The target was YgiN, a quinol monooxygenase from Actinomycetes. Its site was a largely helical surface, bordered by strands and a loop, that mixed hydrophobic side chains with polar ones.

Target sequence: MPEVNVVAVIKAREGKGDELATALTGLANATHGEGGCIHYSLHRGLQDADTFVTVEKWGSQQDLEGHMAAPHMQAAISQFQSLLAGAPTIIPLGAISLDDAEKGIF

The starting binder was this nanobody: QVQLQESGGGLVQPGGSLRLSCAASGDVSSILVMGWYRQSPGKQRELVATIARSGRTYHVYSVKGRFTISRENAKNAWYLQMNSLKPEDTGVYYCHAQIGRFEESWGQGTQVTVSS

Folding the sequences together gives this model.
């Protein structure tokens, strides 16, 4: 079963950037405990401090679906309602093979 | 938009069983995860069980082995089979749908009362 990469772009409501950063950090730390999570990194925009991006790799589509059902993910849904400016942009991705396996993968 | 309607609650004696049902309507294909929550008197609403689109389930420790979440795709329906009920299971049970990574919809709740 193929690995699934995901990029999620998450925007904070005005004035909620630091609070969202804290909440996303907690979610990321919990997510690292999932057996299906190969990579999950969190980034904050250098030009827009209210923009956050997760870069994710999951062992399979089923592992990504399991992440959505995990207790820490379920808890995050209600926690984030007052923090987000809107629905995140979620982009599932398949990797394209590159010559340099170290620089071409994450 | 997803609408959820619970049914199947009621009064039952300790050791008894109930089966809760949740019917979904609207944009049901958008549902990523279905769950059951409960709220006991004087407590916060708490997660009971979830089922992912893949069929993977999770049950909190206090109900594991006694409660089973399941689904019937043909009817857009989800269930919570509750066996060996205890007075501590008394509360309002809510059906919950995750419809986006951080978007959700709730049912109105159904009362479960376990008492002699």
């Amino acid at each position: 079963m193929p690995e699934v990469n995901v990029v999620a772009v998450i925007k904070a409501r005005e004035g909620k950037g630091d609070e969202l950063a804290t909440a996303l950090t907690g979610l990321a730390n919990a997510t690292h405990g999932e057996g299906g999570c190969i990579h999950y990194s969190l980034h904050r925009g250098l030009q827009d401090a209210d923009t956050f991006v997760t870069v994710e790799k999951w062992g399979s589509q089923q592992d990504l679906e399991g992440h959505m059902a995990a207790p820490h993910m379920q808890a995050a849904i209600s926690q984030f309602q007052s923090l987000l400016a809107g629905a995140p942009t979620i982009i599932p991705l398949g990797a394209i093979s590159l010559d340099d396996a170290e620089k071409g993968i994450f | 938009q997803v609408q959820l309607q619970e049914s199947g609650g009621g009064l039952v004696q300790p050791g008894g069983s109930l089966r809760l049902s949740c019917a979904a309507s609207g944009d049901v294909s958008s549902i990523l995860v279905m769950g059951w929550y409960r709220q006991s008197p004087g407590k916060q609403r708490e997660l009971v069980a979830t089922i992912a689109r893949s069929g993977r389930t999770y049950h909190v420790y206090s109900v594991k082995g006694r409660f089973t979440i399941s689904r019937e795709n043909a009817k857009n329906a989800w269930y919570l089979q509750m066996n060996s009920l205890k007075p501590e299971d008394t509360g309002v049970y809510y059906c919950h749908a995750q419809i986006g990574r951080f978007e959700e919809s709730w049912g109105q709740g159904t009362q479960v009362t376990v008492s002699s």

All structures and outcomes here were computed predictions, with no measured affinities behind them. Numbering is sequential along each chain, not by an antibody scheme. Mutated residues always belong to the nanobody, and their contact partners to the target.

The first mutant had aspartate in place of Ala52, which grazed target Glu65 and Ala69, and tyrosine in place of Gln98, which hydrogen-bonded to Gln74 and rested on Ile77. It came out far behind in the prediction, with no reliable binding mode. Charge repulsion near Glu65 or crowding by the ring may have been responsible.

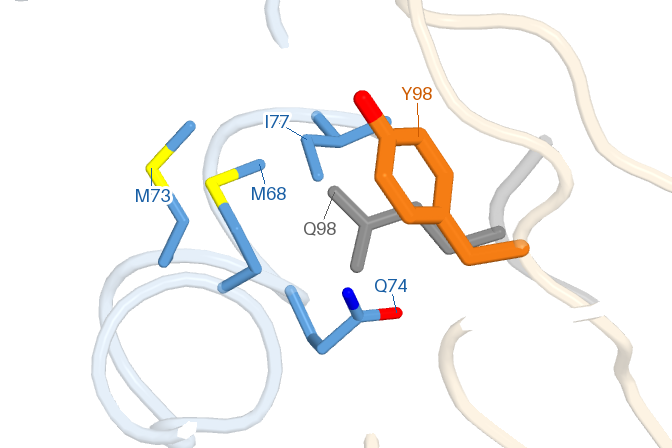
Tyrosine (orange, new) in place of Gln98 (gray, old), near target Gln74 and Ile77 (blue). Each close-up shows one of several predicted models, with close polar atoms joined by dashes; the discussion ignores those that don't recur across predictions.

Next came lysine in place of Arg53, glycine for Ser54, isoleucine for Gln98 and aspartate for Glu103. Ser54's backbone and Gln98 had bonded to target Glu65 and Gln74 respectively; the others made only glancing contact. The modelled interface deteriorated sharply and no dependable pose remained, leaving the cause unresolved.

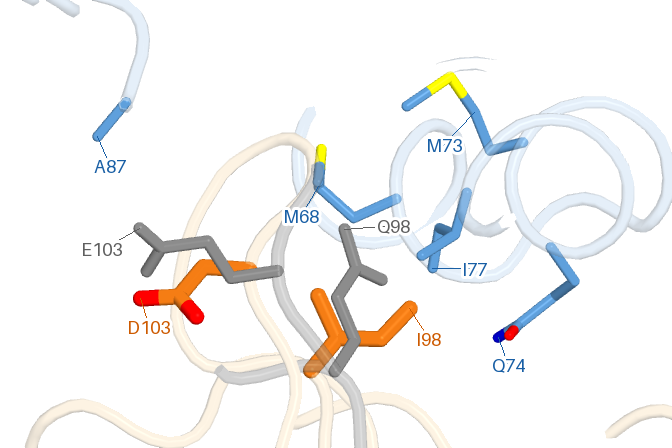
Isoleucine for Gln98 and aspartate for Glu103, with target Gln74, Ile77 and Ala87.

Glycine in place of Val33 was combined with isoleucine for Thr50, phenylalanine for Tyr58 and tryptophan for Phe102. The first three had covered target Met68, Ala69, Pro71 and Gln74, while Phe102 lay among Leu27, Met73, Phe80, Leu84 and Pro88. This was a much poorer predicted binder, without a settled pose. Glycine perhaps removed packing while tryptophan added too much bulk.

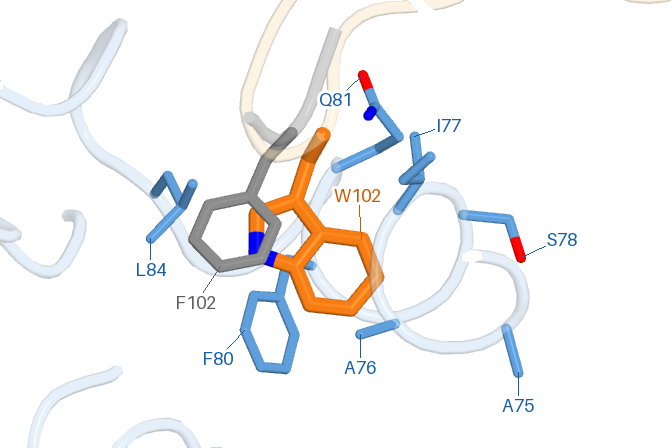
Tryptophan in place of Phe102, near target Phe80, Gln81 and Leu84.

Tyrosines then went in place of Val33, which sat against target Met68 and Ala69, and Glu104, which leaned on Ile77. By the model, this mutant was far less likely to bind, and its placement was uncertain. Either ring may have lacked room.

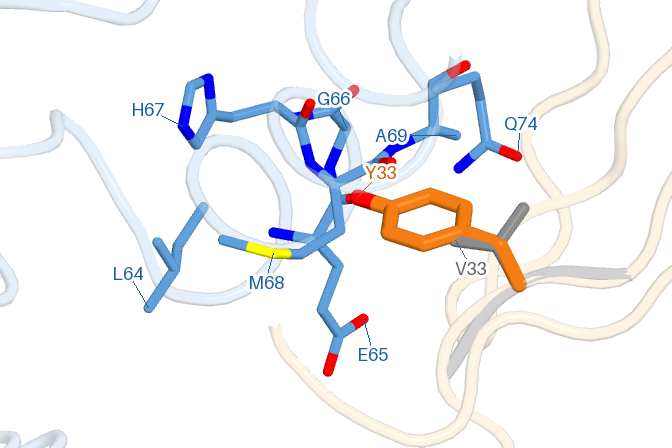
Tyrosine in place of Val33, beside target Met68 and Ala69.

Tyrosine in place of Val33 returned with leucine for Ala52, at the fringe of target Glu65 and Ala69. The prediction again put the mutant far behind, with no convincing complex. The shared tyrosine suggested limited space at position 33, though it was never tested alone.

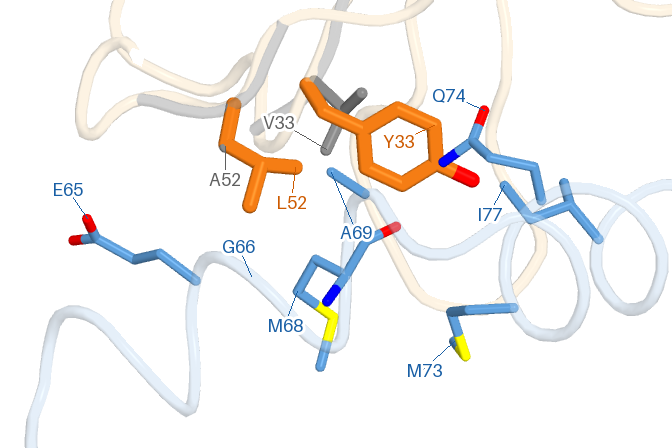
Tyrosine for Val33 and leucine for Ala52, near target Glu65, Met68 and Ala69.

Another mutant carried leucine in place of Thr50, histidine for Arg56, proline for Tyr58 and isoleucine for Phe102. Thr50 had bonded to the backbone of target Ala69, Arg56 had formed a salt bridge with Asp63, and both rings had supplied packing. Predicted binding fell steeply and the pose became unreliable, plausibly because so many contacts were disturbed together.

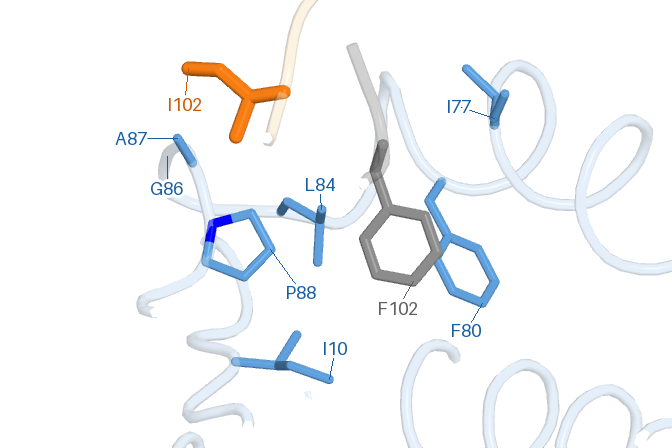
Isoleucine in place of Phe102, with target Phe80, Leu84 and Pro88.

Methionine in place of Tyr58, which lay on target Pro71, came with tryptophan for Glu103, which skimmed Ile77 and Ala87. The modelled interface deteriorated badly, leaving no trustworthy pose. Aromatic rings stack well on proline, so losing Tyr58 may have mattered.

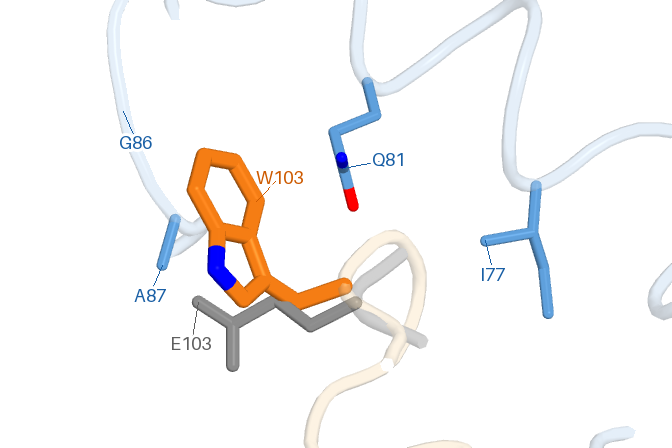
Tryptophan in place of Glu103, near target Ile77, Gln81 and Ala87.

Threonine in place of Ser54 and lysine for Arg56 altered the residues bonded to target Glu65 and Asp63. The result was a poorer predicted binder. Thr54 merely rested against Glu65 and Lys56 found no lasting partner, so the lost hydrogen bond and salt bridge were the likely cost.

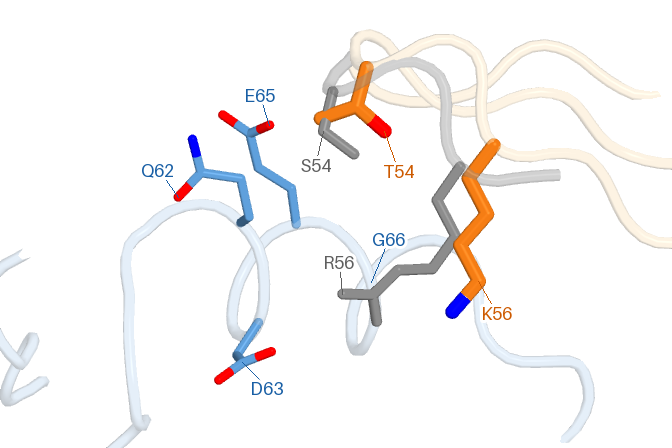
Threonine for Ser54 and lysine for Arg56, with target Asp63 and Glu65.

Proline in place of Arg56 and tyrosine for Arg101 changed the salt-bridge partners of target Asp63 and Glu56; Arg101 had also touched Met68, Met73 and Ile90. This mutant came out about level in the prediction and was not kept. Pro56 met target Gln62 and Gly66, Tyr101 lay against Met68 and Ile90, and nanobody Ser54 and Tyr58 gained hydrogen bonds. These contacts apparently offset the losses, including both salt bridges.

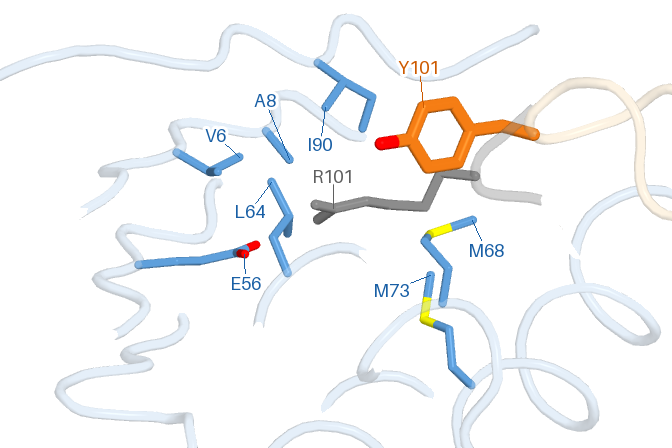
Tyrosine in place of Arg101, among target Glu56, Met68 and Ile90.

Methionine in place of Val33, next to target Met68 and Ala69, was paired with glutamine for Phe102, in the hydrophobic patch around Phe80. The model made binding far less likely and offered no firm pose. A polar amide probably suited that patch poorly, though methionine could also have been too long.

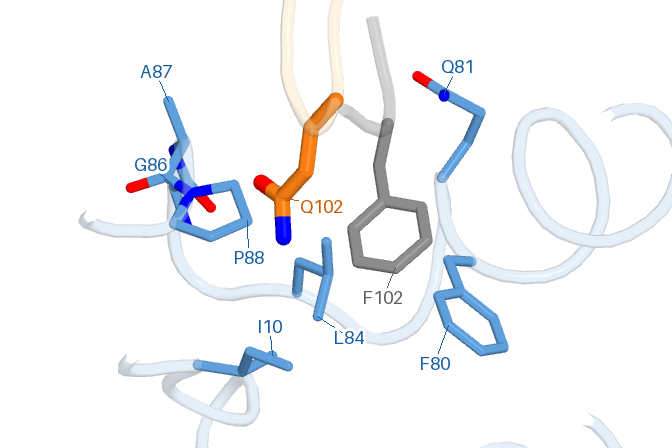
Glutamine in place of Phe102, near target Phe80, Leu84 and Pro88.

Lysine in place of Ser54, leucines for Arg56 and Phe102, and tryptophan for Glu104 replaced contacts with target Glu65, Asp63, the Phe80 patch and Ile77. The mutant fell far behind in the prediction, with no credible structure to show why.

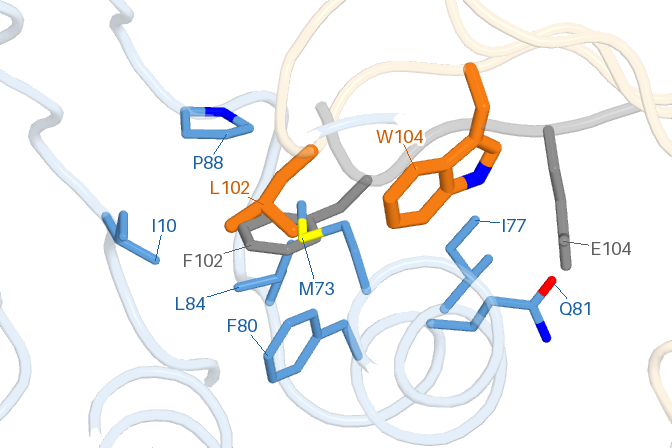
Leucine for Phe102 and tryptophan for Glu104, with target Ile77, Phe80 and Leu84.

Still on the starting design, leucine in place of Phe102 was tried with only serine for Glu104, again at the Phe80 patch and Ile77. This was a better predicted binder and became the current lead. Leu102 kept the backbone hydrogen bond to target Gln81 and nestled against Leu84, Ala87 and Pro88, while Ser104 had no regular partner. Nanobody Tyr58 gained a bond to the Gly66 backbone, although Gln98 lost its hydrogen bond and Arg101 its salt bridge. Leucine seemed to fit the target's loop, which pointed to its companions in the preceding mutant as the trouble there.

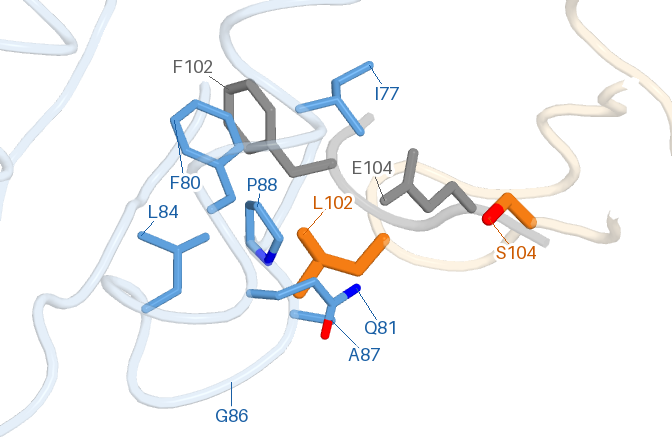
Leucine for Phe102 and serine for Glu104, with target Ile77, Gln81 and Leu84.

That lead received isoleucine in place of Ser54, which touched target Gln62 and Glu65, and arginine for Gln98, which lay on Ile77. The modelled interface deteriorated severely and lost its defined pose. A charge beside hydrophobic Ile77 was one possible cause.

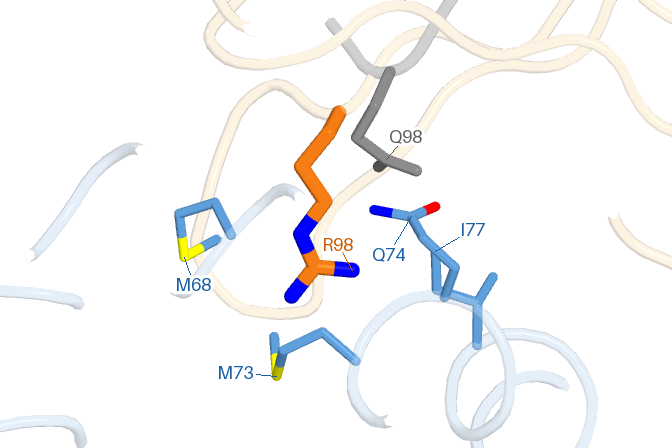
Arginine in place of Gln98, near target Met68, Met73 and Ile77.

Phenylalanine went back in place of Leu102, beside target Leu84, Ala87 and Pro88, with leucine for Glu103, which had no stable contact. The pair came out far behind in the prediction and could not be placed reliably. Since phenylalanine had been accommodated at the start, the contacts did not explain so large a drop.

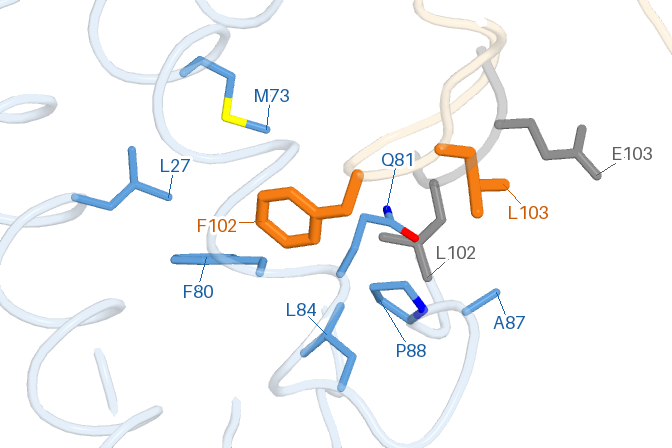
Phenylalanine for Leu102 and leucine for Glu103, near target Phe80, Leu84 and Ala87.

Methionines in place of Gln98 and Arg101 came with tryptophan for Glu103 and alanine for Ser104. Gln98 had touched target Ile77, and Arg101 had touched Met68, Pro88 and Ile90; the other two were unengaged. The modelled interface improved, and all four mutations passed into the current lead. Met98 added target Met68, Met101 added Met73, Ile77 and Phe80, and neither Trp103 nor Ala104 made lasting contact. Flexible, nonpolar methionines probably filled this greasy surface better, though no mutation was isolated.

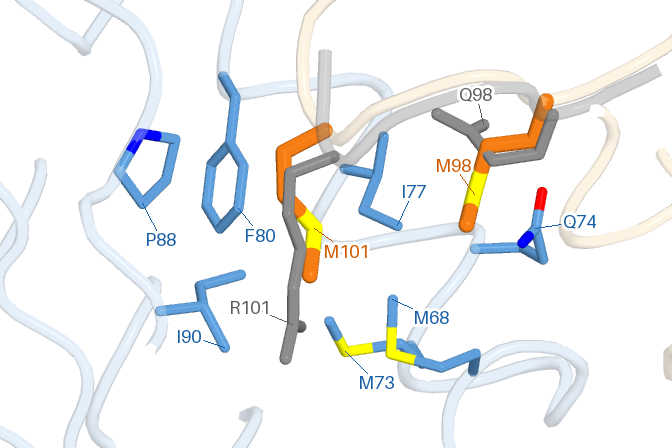
Methionines in place of Arg101 and Gln98, among target Met68, Met73, Ile77 and Phe80.

The next mutant had isoleucine in place of Val33, histidine for Arg53, leucine for Arg56 and tryptophan for Met101. The old residues had met target Met68 and Ala69, Glu65, Asp63, and the surface around Met73, respectively. It was a far poorer predicted binder. Trp101 reached target Ile10 and Leu27, but the nanobody shifted, His53 and Leu56 lost contact, and Thr50 gave up its bond to Ala69. The extra packing apparently could not repay those CDR2 losses.

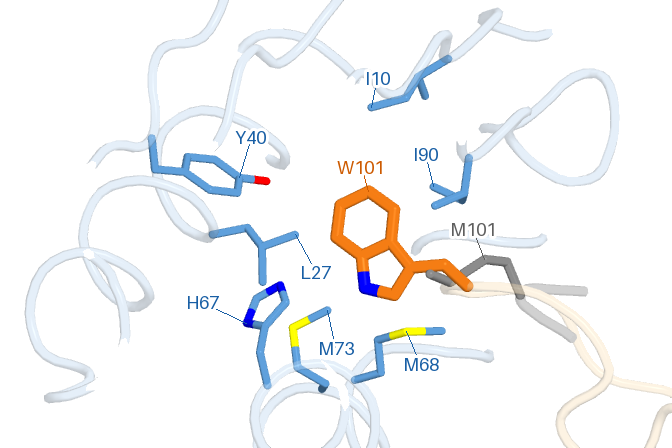
Tryptophan in place of Met101, with target Ile10, Leu27 and Met73.

Within CDR2, leucine in place of Ile51 joined asparagine for Arg53, glutamine for Ser54 and phenylalanine for Tyr58. Ile51 had brushed target Ala69, the next two had touched Glu65, and Tyr58 had bonded to the Gly66 backbone while covering Ala69 through Pro71. By the model, binding was much less likely. The pose moved, Phe58 retained only Pro71, and nanobody Thr50 and Arg56 lost their polar links. Removing the tyrosine hydroxyl may have helped loosen the loop.

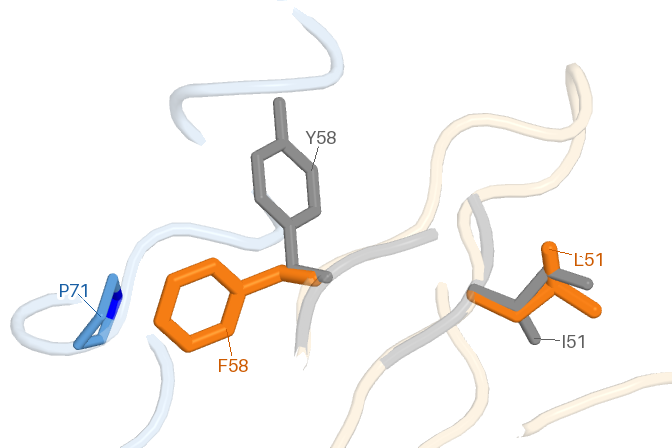
Phenylalanine for Tyr58 and leucine for Ile51, with target Pro71.

Asparagines in place of Thr50 and Leu102 accompanied glutamine for Arg53 and threonine for Ser54. The CDR2 residues had engaged target Gln62, Glu65 and Ala69, and Leu102 had lain against Phe80, Leu84 and their neighbours. This mutant came out far behind in the prediction, with no assured pose. As with glutamine earlier, a polar side chain at 102 was a reasonable suspect.

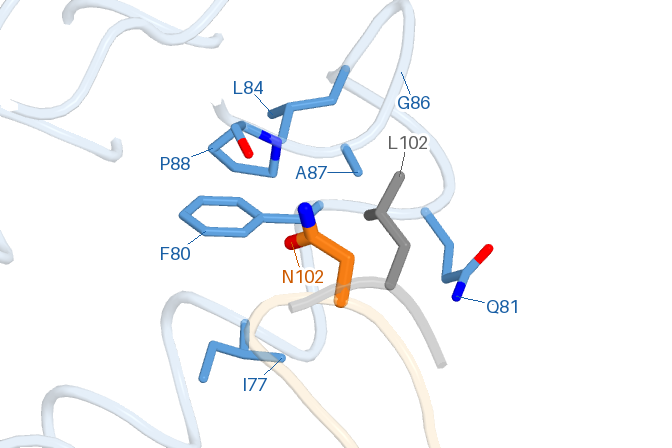
Asparagine in place of Leu102, near target Phe80, Gln81 and Leu84.

Proline in place of Leu32, which had no consistent target contact, was paired with tyrosine for Met101, on the hydrophobic surface around Met68, Met73 and Ile90. The mutant came out ahead in the prediction and became the current lead. Tyr101 kept much of that packing and hydrogen-bonded to target Tyr40 and His67. The pose shifted, bringing nanobody Tyr37 onto the backbone of target Gln74 and Ala75. A ring with a polar tip plausibly suited this pocket, but tyrosine here had brought no net gain alongside Pro56, so the surrounding mutations, including Pro32, may have mattered.

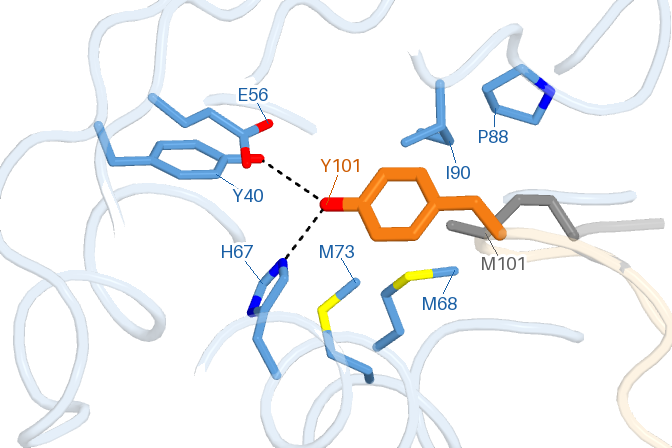
Tyrosine in place of Met101, among target Tyr40, His67, Met68 and Ile90.

That mutant was the best overall and a far better predicted binder than the start, carrying Pro32, Met98, Tyr101, Leu102, Trp103 and Ala104.

Final sequence: QVQLQESGGGLVQPGGSLRLSCAASGDVSSIPVMGWYRQSPGKQRELVATIARSGRTYHVYSVKGRFTISRENAKNAWYLQMNSLKPEDTGVYYCHAMIGYLWASWGQGTQVTVSS

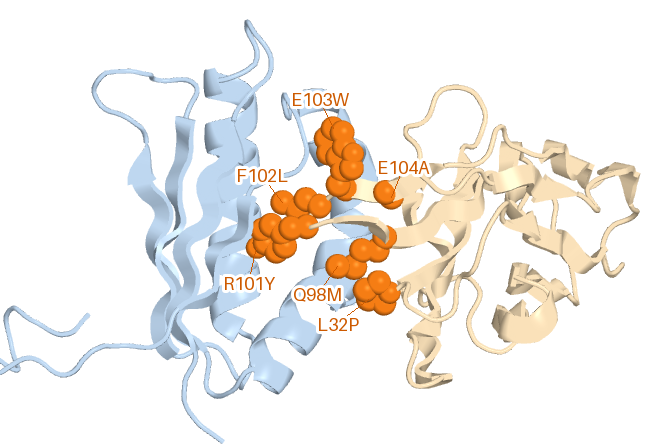
The final complex, with the target pale blue, the nanobody pale orange and side chains differing from the start as orange spheres.

The predictions favored a largely hydrophobic CDR3 against this target. In the final model, Met98 offered a flexible nonpolar chain to target Met68, and Tyr101 combined ring packing with hydrogen bonds to Tyr40 and His67. Aliphatic Leu102 met target Leu27, Met73 and Phe80, while the broad ring of Trp103, unengaged when introduced, covered Gln81, Leu84, Gly86 and Ala87. Small Ala104 sat on target Ile77 and bonded to Gln81 through its backbone. Around them, nanobody Val33, Leu47, Thr50 and Tyr58 packed along the helical surface from Ala69 to Ala75, and nanobody Tyr37, His96 and Trp106 supplied hydrogen bonds. Neither original salt bridge remained.

What to avoid was less certain, because mutations always came in groups. The predictions favored keeping valine at 33, threonine at 50 and tyrosine at 58, and they went against designs with a polar amide at 102, arginine or tyrosine at 98, or several CDR2 contacts replaced at once.